User: The target is a GNAT family N-acetyltransferase from Halobacteria: MTGGAGRRIEVREAAGNDALDVRRVLDGALLEVPEELDERIRAGEVLVSTDDGAVTGALVLDGSRVEAVAVRPRRRGNGIGSELVAAAAERVDGPLAADFRPDVRPFYESLGFEVEEAENDGNGGTEGVDHLRGRLHQGLD

The starting nanobody is: QVQLVESGGGLVQAGGSLRLSCAASGSIANAFRVGWYRQAPGKQRELVAAIFRNGKTYYADSVKGRFTLSRDNAKNTVYLQMNSLKPEDTAVYYCNVILGSSYWGQGTQVTVSS

Here is the predicted structure of the unmutated complex.
């Protein structure tokens, strides 16, 4: 952050020329890069955050589900993940959803997701459930 | 653009209390999130407490039960009541508002002496 105003984080839809940077951000967070990333970008399903044109973070939507969200490690702590989620929320008419491992639960809670009880199917349950489901509701009701 | 001005920081003995204020230059009632970050020397800035537009709150584990975030929409002001302060709470505290864009205050120093 500079000593004065002048730098701003922008969030926008990714364009085709962002594909490499999106891959790098997801890889840097040890996340799978979606198959057909170029198609997802063309469909408007990928958001990027930028600082003076440089990509600092990315979010991949699958309908109302946040499939992935990542921020470059040196840019964390600056609210970038929350800006990406806020922008995703504006694009979806209902709650956002996410599925994530328990060890990253505090990250998703800090983004506004409310964790639901683990979703076990009714056919005997999965011992040691590896995923939590979170929802971000967009209003008081 | 929204400007944010923090106040209420200072030096306090361990076990003491402080109340931080963040005055916004315009309405923050529809903000996606309002809250406080802190940054200790040599550490990455961390989110301490937040209120989201849907009314849910977030508190970092290290401050739960000791810190309370509140807002006064009529005054466009966000407060952080900090009780039972520990030396580990020593940091610069930053007000943050997400309203389309992310807005930050300049920070206010909190120093907790043992």
């Amino acid at each position: 952050m500079t000593g004065g105003a002048g730098r701003r984080i922008e969030v926008r839809e990714a364009a085709g020329n962002d594909a490499l940077d999106v891959r790098r951000v997801l890889d840097g967070a040890l996340l799978e890069v979606p198959e057909e990333l170029d198609e997802r970008i063309r469909a408007g399903e990928v958001l990027v955050s930028t600082d003076d044109g440089a990509v600092t973070g990315a979010l991949v939507l699958d309908g109302s589900r946040v499939e992935a969200v990542a921020v470059r490690p040196r840019r964390r702590g600056n609210g970038i993940g929350s800006e990406l989620v806020a922008a995703a929320a504006e694009r979806v008419d209902g709650p956002l959803a996410a599925d994530f491992r328990p060890d990253v639960r505090p990250f998703y809670e800090s983004l506004g997701f409310e964790v639901e009880e683990a979703e076990n199917d009714g056919n005997g349950g999965t011992e040691g459930v590896d995923h939590l489901r979170g929802r971000l509701h967009q209003g008081l009701d | 653009q929204v400007q944010l001005v923090e106040s209420g920081g200072g030096l306090v003995q361990a076990g003491g209390s402080l109340r931080l204020s963040c005055a916004a230059s315009g309405s923050i009632a529809n903000a996606f999130r309002v809250g406080w970050y802190r940054q200790a020397p040599g550490k990455q800035r961390e989110l301490v407490a937040a209120i989201f537009r849907n009314g849910k709150t977030y508190y970092a584990d290290s401050v739960k039960g000791r810190f309370t975030l509140s807002r006064d929409n009529a005054k466009n002001t966000v407060y952080l009541q900090m009780n039972s302060l520990k030396p580990e709470d020593t940091a610069v505290y930053y007000c943050n508002v997400i309203l389309g864009s992310s807005y930050w205050g300049q920070g206010t120093q909190v120093t907790v002496s043992s």

Where do they meet?

Model: The site includes the target's helical residues Ser82, Glu83, Ala86, Glu90 and Glu109 to Leu111, strand residues Glu114 and Leu136, and loops around Gly77, Gly112 and His137. The nanobody brings all three CDR loops and part of its framework. Numbering is sequential along each chain, not by an antibody scheme. Every structure and every change in binding described here is computed, not measured.

Each step is compared with the working design, the best so far, and only improvements are kept.

User: What happens when the binder's Arg53, in CDR2, is swapped to Thr?

Model: It ranks worse. Arg53 forms a salt bridge with the target's Glu90, whereas the short, neutral threonine rests against Gln138. That contact seems a poor trade for a charge pair.

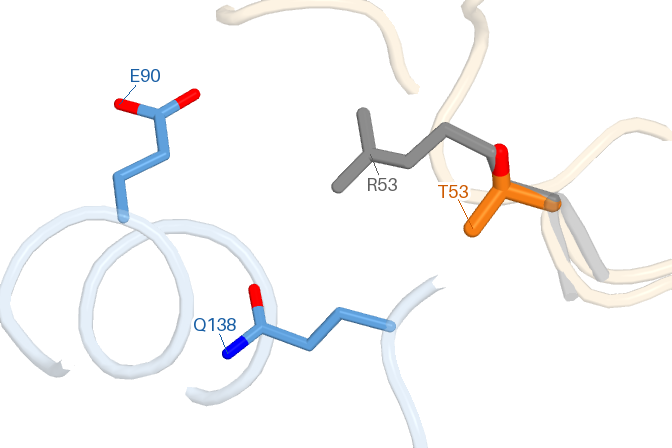
Arg53 to Thr near Glu90 and Gln138, with the old side chain gray, the new one orange and target residues blue. Dashes in these pictures mark polar contacts in a single prediction; the text follows the consensus of the predictions, so the two can differ.

User: And Lys56 to Glu, in the same loop?

Model: Predicted affinity is far lower. Lys56 lies against the target's Glu114 and forms a salt bridge with it. Glutamate puts a negative charge beside another, probably turning attraction into repulsion.

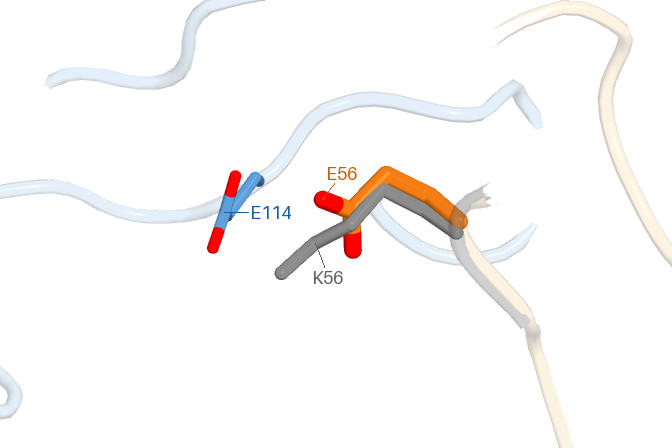
Lys56 to Glu beside the target's Glu114.

User: What about Phe52 to Leu, also in CDR2?

Model: The modelled interaction gets stronger, and Leu52 enters the working design. Leucine touches the target's Leu111 and Gly112, just as phenylalanine does, so the differences lie elsewhere. The binder's Phe32 now reaches Leu111, and its Arg33 gains hydrogen bonds to Ser110. Binder Gln44 and Asn54 lose hydrogen bonds to the backbone of Pro73 and His137, respectively, and Leu47 leaves Ser110. A smaller hydrophobic side chain may let CDR1 settle closer.

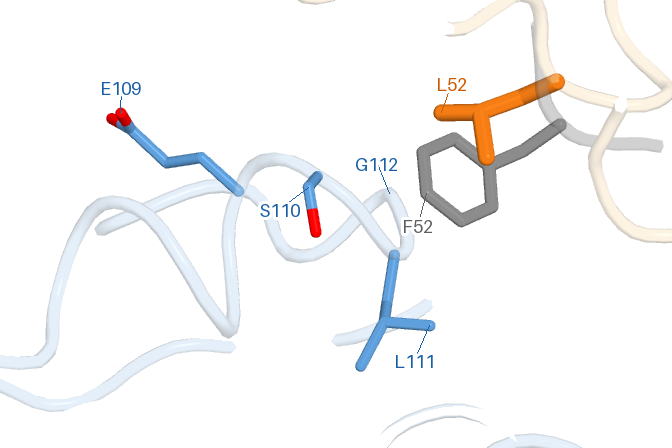
Phe52 to Leu with target residues Glu109, Ser110, Leu111 and Gly112.

User: In CDR3, what does Ser101 to Gln do?

Model: It ranks about the same, so serine stays. Ser101 only grazes the target's Glu83, and glutamine merely brushes Glu83 and Arg8. Neither has much hold on the target.

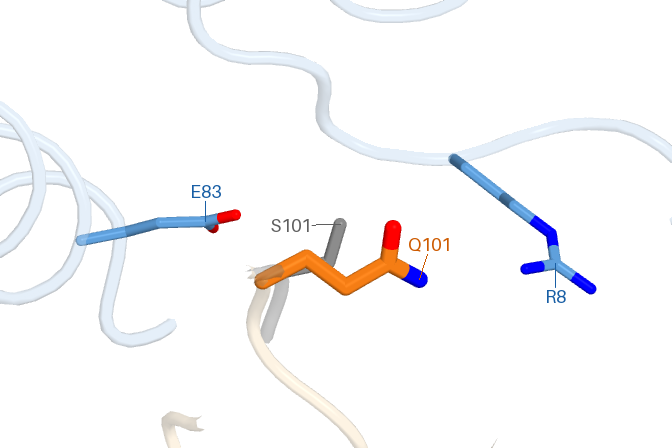
Ser101 to Gln near the target's Arg8 and Glu83.

User: And its neighbour, Ser102 to Gly?

Model: This swap is predicted to stabilize the complex and is carried forward. Ser102 leans on the target's Glu83 and hydrogen-bonds to it through the binder's backbone. Glycine gives up the side-chain contact but keeps the bond, while binder Tyr103 gains contact with Arg8. The backbone appears to be what matters here, and it may fit more easily without a side chain.

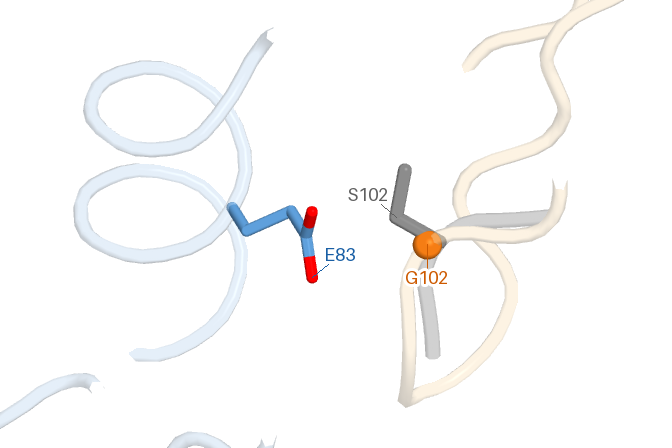
Ser102 to Gly beside the target's Glu83.

User: Suppose Phe32 to Asn in CDR1 comes together with Tyr58 to Leu in CDR2.

Model: The design is far less likely to bind, by the model. In the working design, Phe32 sits on a hydrophobic patch of the target formed by Ala86, Leu111 and Leu136, and Tyr58 rests on Ser110. The variant cannot be placed reliably, so its contacts are unknown. Losing two aromatic rings plausibly hurts, but the blame cannot be divided.

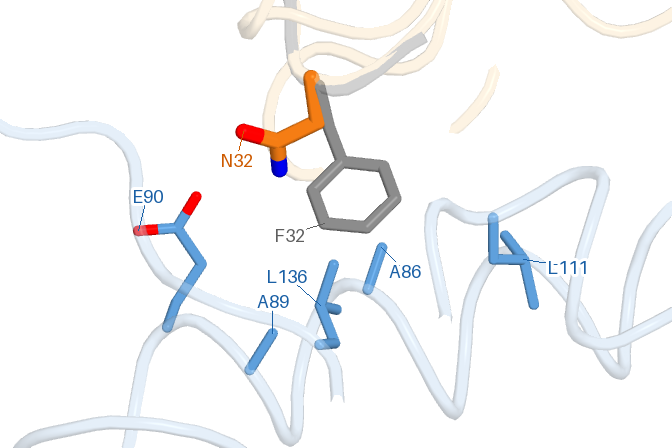
Phe32 to Asn, laid onto the earlier design's pose, near the target's Ala86, Leu111 and Leu136.

User: What if Phe32 to Asn is paired with Ile98 to Met, in CDR3?

Model: That ranks far worse as well. Ile98 normally lies against the target's Ser82, but again no dependable binding arrangement emerges. Asn32 is the shared suspect, since a small polar amide is a poor cover for a hydrophobic patch, though neither step tests it alone.

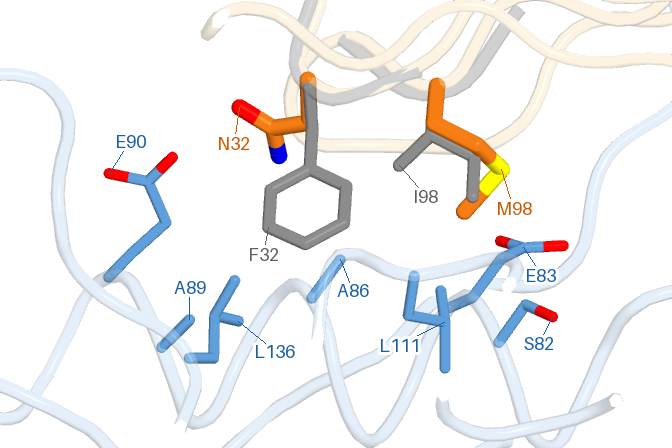
Phe32 to Asn and Ile98 to Met, laid onto the earlier design's pose, near the target's Ser82, Ala86, Leu111 and Leu136.

User: How about Arg33 to Gln in CDR1, with Leu52 to Ile?

Model: Predicted affinity is higher, and both swaps join the working design. Arg33 hydrogen-bonds to the target's Ser82 and Ser110, while Gln33 bonds only to the Ser110 backbone. Where Leu52 now touches just Leu111, isoleucine spreads across Ser110, Leu111 and Gly112.

Nearby, binder Phe32 reaches Ala89 and Asn54 bonds to the backbone of Gly112 and His137, although Tyr103 loses Arg8. The pair seems to seat CDR1 and CDR2 more snugly, but neither swap can take the credit alone.

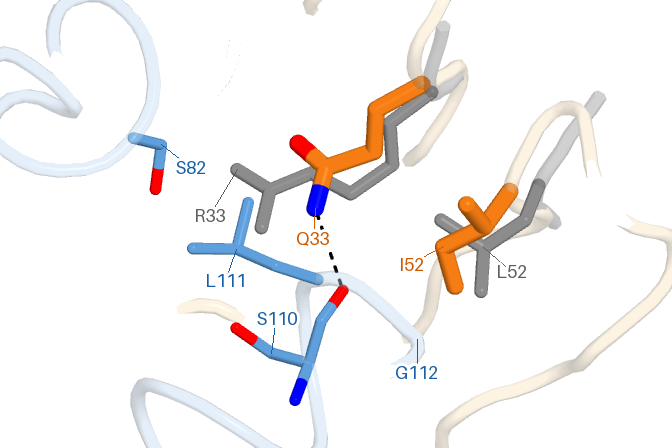
Leu52 to Ile and Arg33 to Gln with the target's Ser82, Ser110, Leu111 and Gly112.

User: What comes of Arg53 to Asn plus Tyr103 to Asn, in CDR3?

Model: The modelled interaction gets much weaker. Arg53 has its salt bridge to the target's Glu90 and also touches Asp141, while asparagine only skims Gly139 and Leu140. Binder Phe32, Gln44 and Tyr58 lose contact with Ala89, Gly77 and Glu109, respectively. Position 103 has no lasting contact before or after, so losing the arginine is the likelier cause, in keeping with the threonine result.

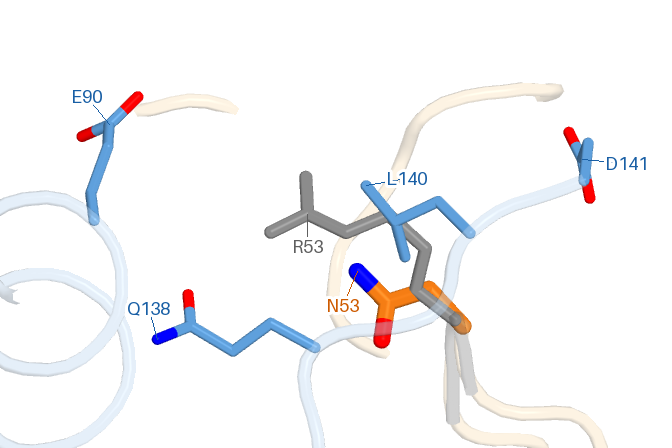
Arg53 to Asn near the target's Glu90, Gln138, Leu140 and Asp141.

User: And Ile52 to Glu?

Model: It is predicted to destabilize the complex severely. Ile52 covers the target's Ser110 to Gly112, and with glutamate there is no trustworthy placement of the binder. Burying a carboxylate against that uncharged stretch would probably be costly, whereas phenylalanine, leucine and isoleucine all find a place there.

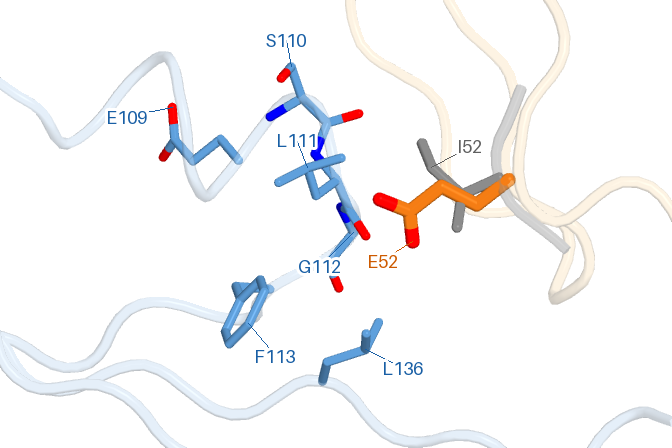
Ile52 to Glu, laid onto the earlier design's pose, near target residues Glu109 to Phe113 and Leu136.

User: What about Phe32 to Trp together with Ser101 to Thr?

Model: The pair ranks worse. Tryptophan keeps the target's Ala86, Ala89 and Leu136 but loses Leu111, and Thr101 meets Arg8 instead of grazing Glu83. Binder Gln33 and Ile52 both let go of Ser110. In the framework, Tyr37 replaces Gln44 against Gly77, and Gln44 bonds to the Pro73 backbone. The larger ring may nudge the binder out of its seat, though threonine could contribute.

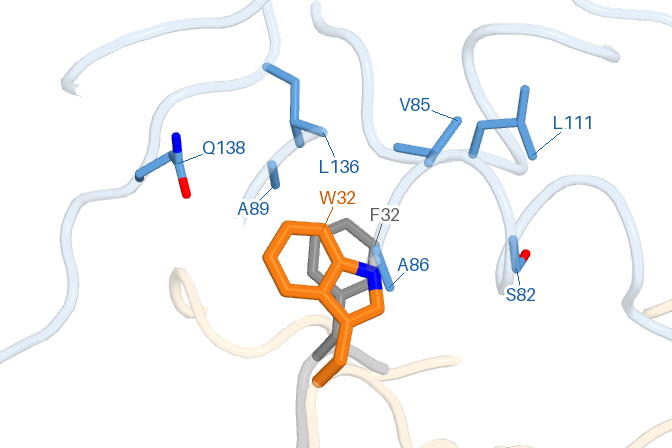
Phe32 to Trp among the target's Ala86, Ala89, Leu111 and Leu136.

User: How does Tyr58 to Gln fare?

Model: By the model, binding becomes far less likely. Tyr58 lies across the target's Glu109 and Ser110, but glutamine keeps only Glu109, and the binder shifts. Its Gln33 and Ile52 lose Ser110 too. Framework Tyr37 picks up Gly77 and Gly79, while Gln44 trades Gly77 for the Pro73 backbone. The broad ring appears to help hold the binder against Ser110, which would also fit the earlier step containing Leu58.

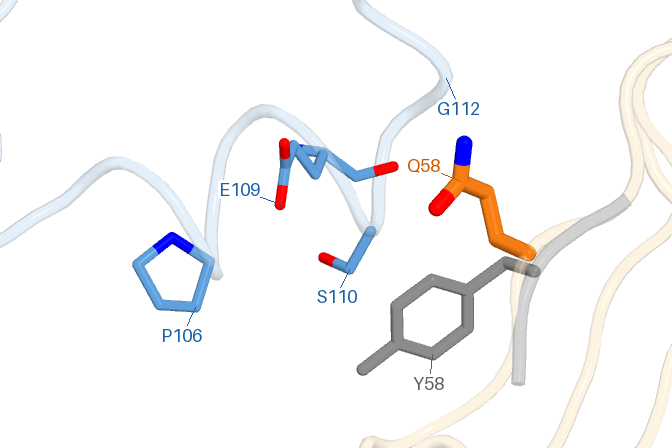
Tyr58 to Gln near the target's Pro106, Glu109, Ser110 and Gly112.

User: And Tyr103 to Leu?

Model: Predicted affinity is essentially unchanged, and tyrosine stays. Neither side chain keeps a consistent contact with the target. That supports the idea that Asn53, more than Asn103, accounts for the loss when those two are paired.

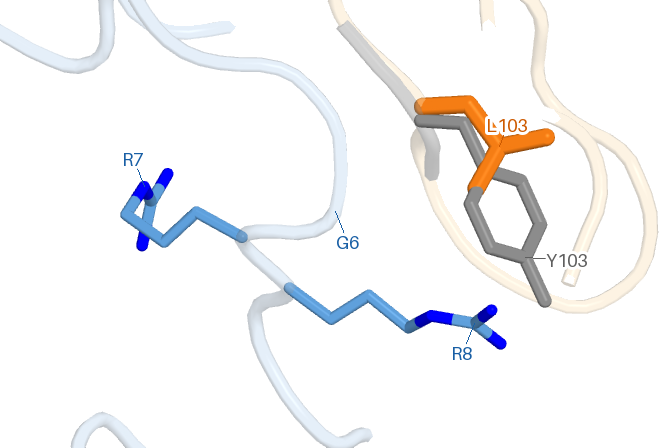
Tyr103 to Leu with the target's Gly6, Arg7 and Arg8.

User: What happens with Asn30 to Tyr in CDR1, plus Ser101 to Trp?

Model: The modelled interaction gets weaker. Asn30 lightly touches the target's Asp141, and tyrosine finds no stable partner. Trp101 reaches Glu10 in place of serine's faint contact with Glu83. These small changes do not explain the loss or show which swap causes it.

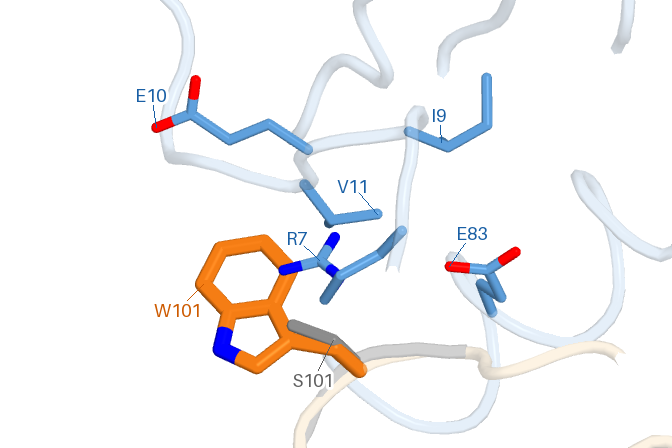
Ser101 to Trp near the target's Arg7, Glu10 and Glu83.

User: What about Gly55 to Leu, in CDR2?

Model: It ranks worse. Gly55 just brushes the target's Leu140, and leucine makes no sustained contact. The losses fall on its neighbours: Arg53 exchanges the Glu90 salt bridge for a hydrogen bond to Gln138, and Asn54 loses its bonds to the backbone of Gly112 and His137. Glycine probably permits a loop shape that aims both residues at their partners.

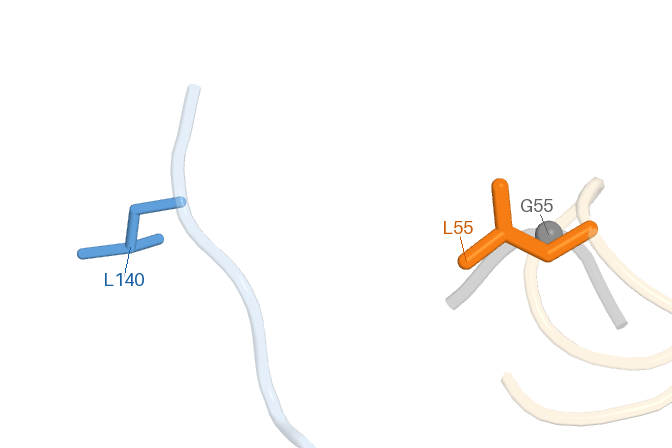
Gly55 to Leu near the target's Leu140.

User: And Ser101 to Asp with Gly102 to Ile?

Model: Predicted affinity is much lower, and the binder's position becomes too uncertain to read contacts from. Both original residues lie by the target's Glu83, with Gly102 bonding to it through its backbone. Aspartate might repel that glutamate and isoleucine might crowd it, but this step cannot separate the two.

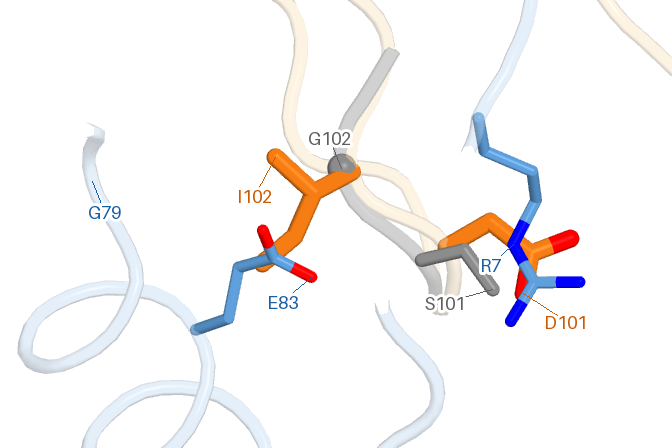
Gly102 to Ile and Ser101 to Asp, laid onto the earlier design's pose, near the target's Arg7, Gly79 and Glu83.

User: What does Gly102 to Arg do?

Model: It is predicted to destabilize the complex greatly. A positive charge might seem suited to the target's Glu83, yet no convincing bound arrangement results. Since glycine outranks serine, and both variants with a bulky residue here fare badly, there is probably little room for a side chain where the backbone meets Glu83.

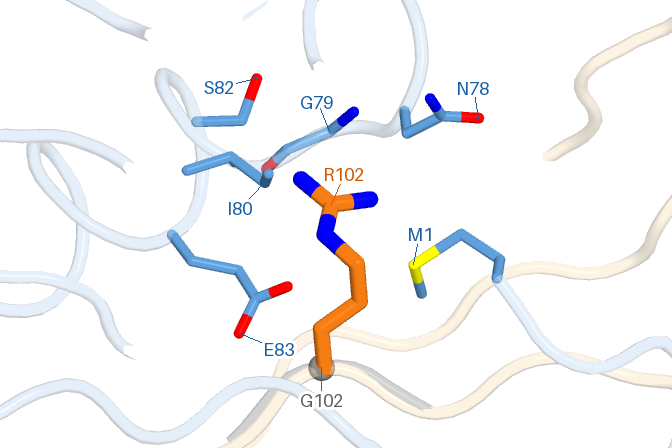
Gly102 to Arg, laid onto the earlier design's pose, near the target's Asn78, Gly79, Ser82 and Glu83.

User: Which design is best overall?

Model: The one carrying Arg33 to Gln, Phe52 to Ile (by way of Leu) and Ser102 to Gly. It ranks far better than the start, and its interface is predicted with confidence.

Its sequence is: QVQLVESGGGLVQAGGSLRLSCAASGSIANAFQVGWYRQAPGKQRELVAAIIRNGKTYYADSVKGRFTLSRDNAKNTVYLQMNSLKPEDTAVYYCNVILGSGYWGQGTQVTVSS

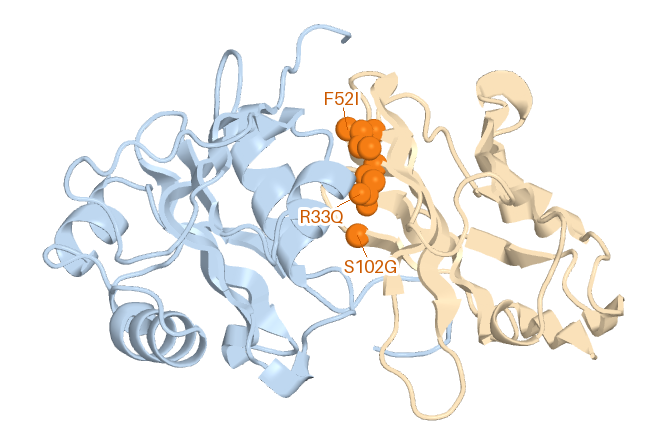
The whole final complex, with the target pale blue, the binder pale orange and side chains that differ from the start as orange spheres.

User: So what does this target want from a binder?

Model: The predictions favor a well-fitted hydrophobic centre: binder Phe32 on the target's Ala86, Ala89, Leu111 and Leu136, and an aliphatic residue at 52, here isoleucine, over Ser110 to Gly112. Beside it, they favor Tyr58's ring across Glu109 and Ser110, with Gln33 and Asn54 hydrogen-bonding to the target's backbone.

Long, positive side chains at 53 and 56 suit the target's Glu90 and Glu114. Glycine is preferred at 55, apparently to shape CDR2, and at 102, whose backbone meets Glu83. Binder Ile98, Gln44 and Trp104 extend the interface toward Ser82 and the Arg76 to Asn78 loop, though their individual worth is untested. Gln101 and Leu103 are tolerated but add nothing.

The predictions argue against negative charge at 52 or 56, short neutral residues at 53, removing the ring at 58, and bulk at 55 or 102. Replacing Phe32 with something polar or larger also looks risky, though that evidence comes only from paired swaps.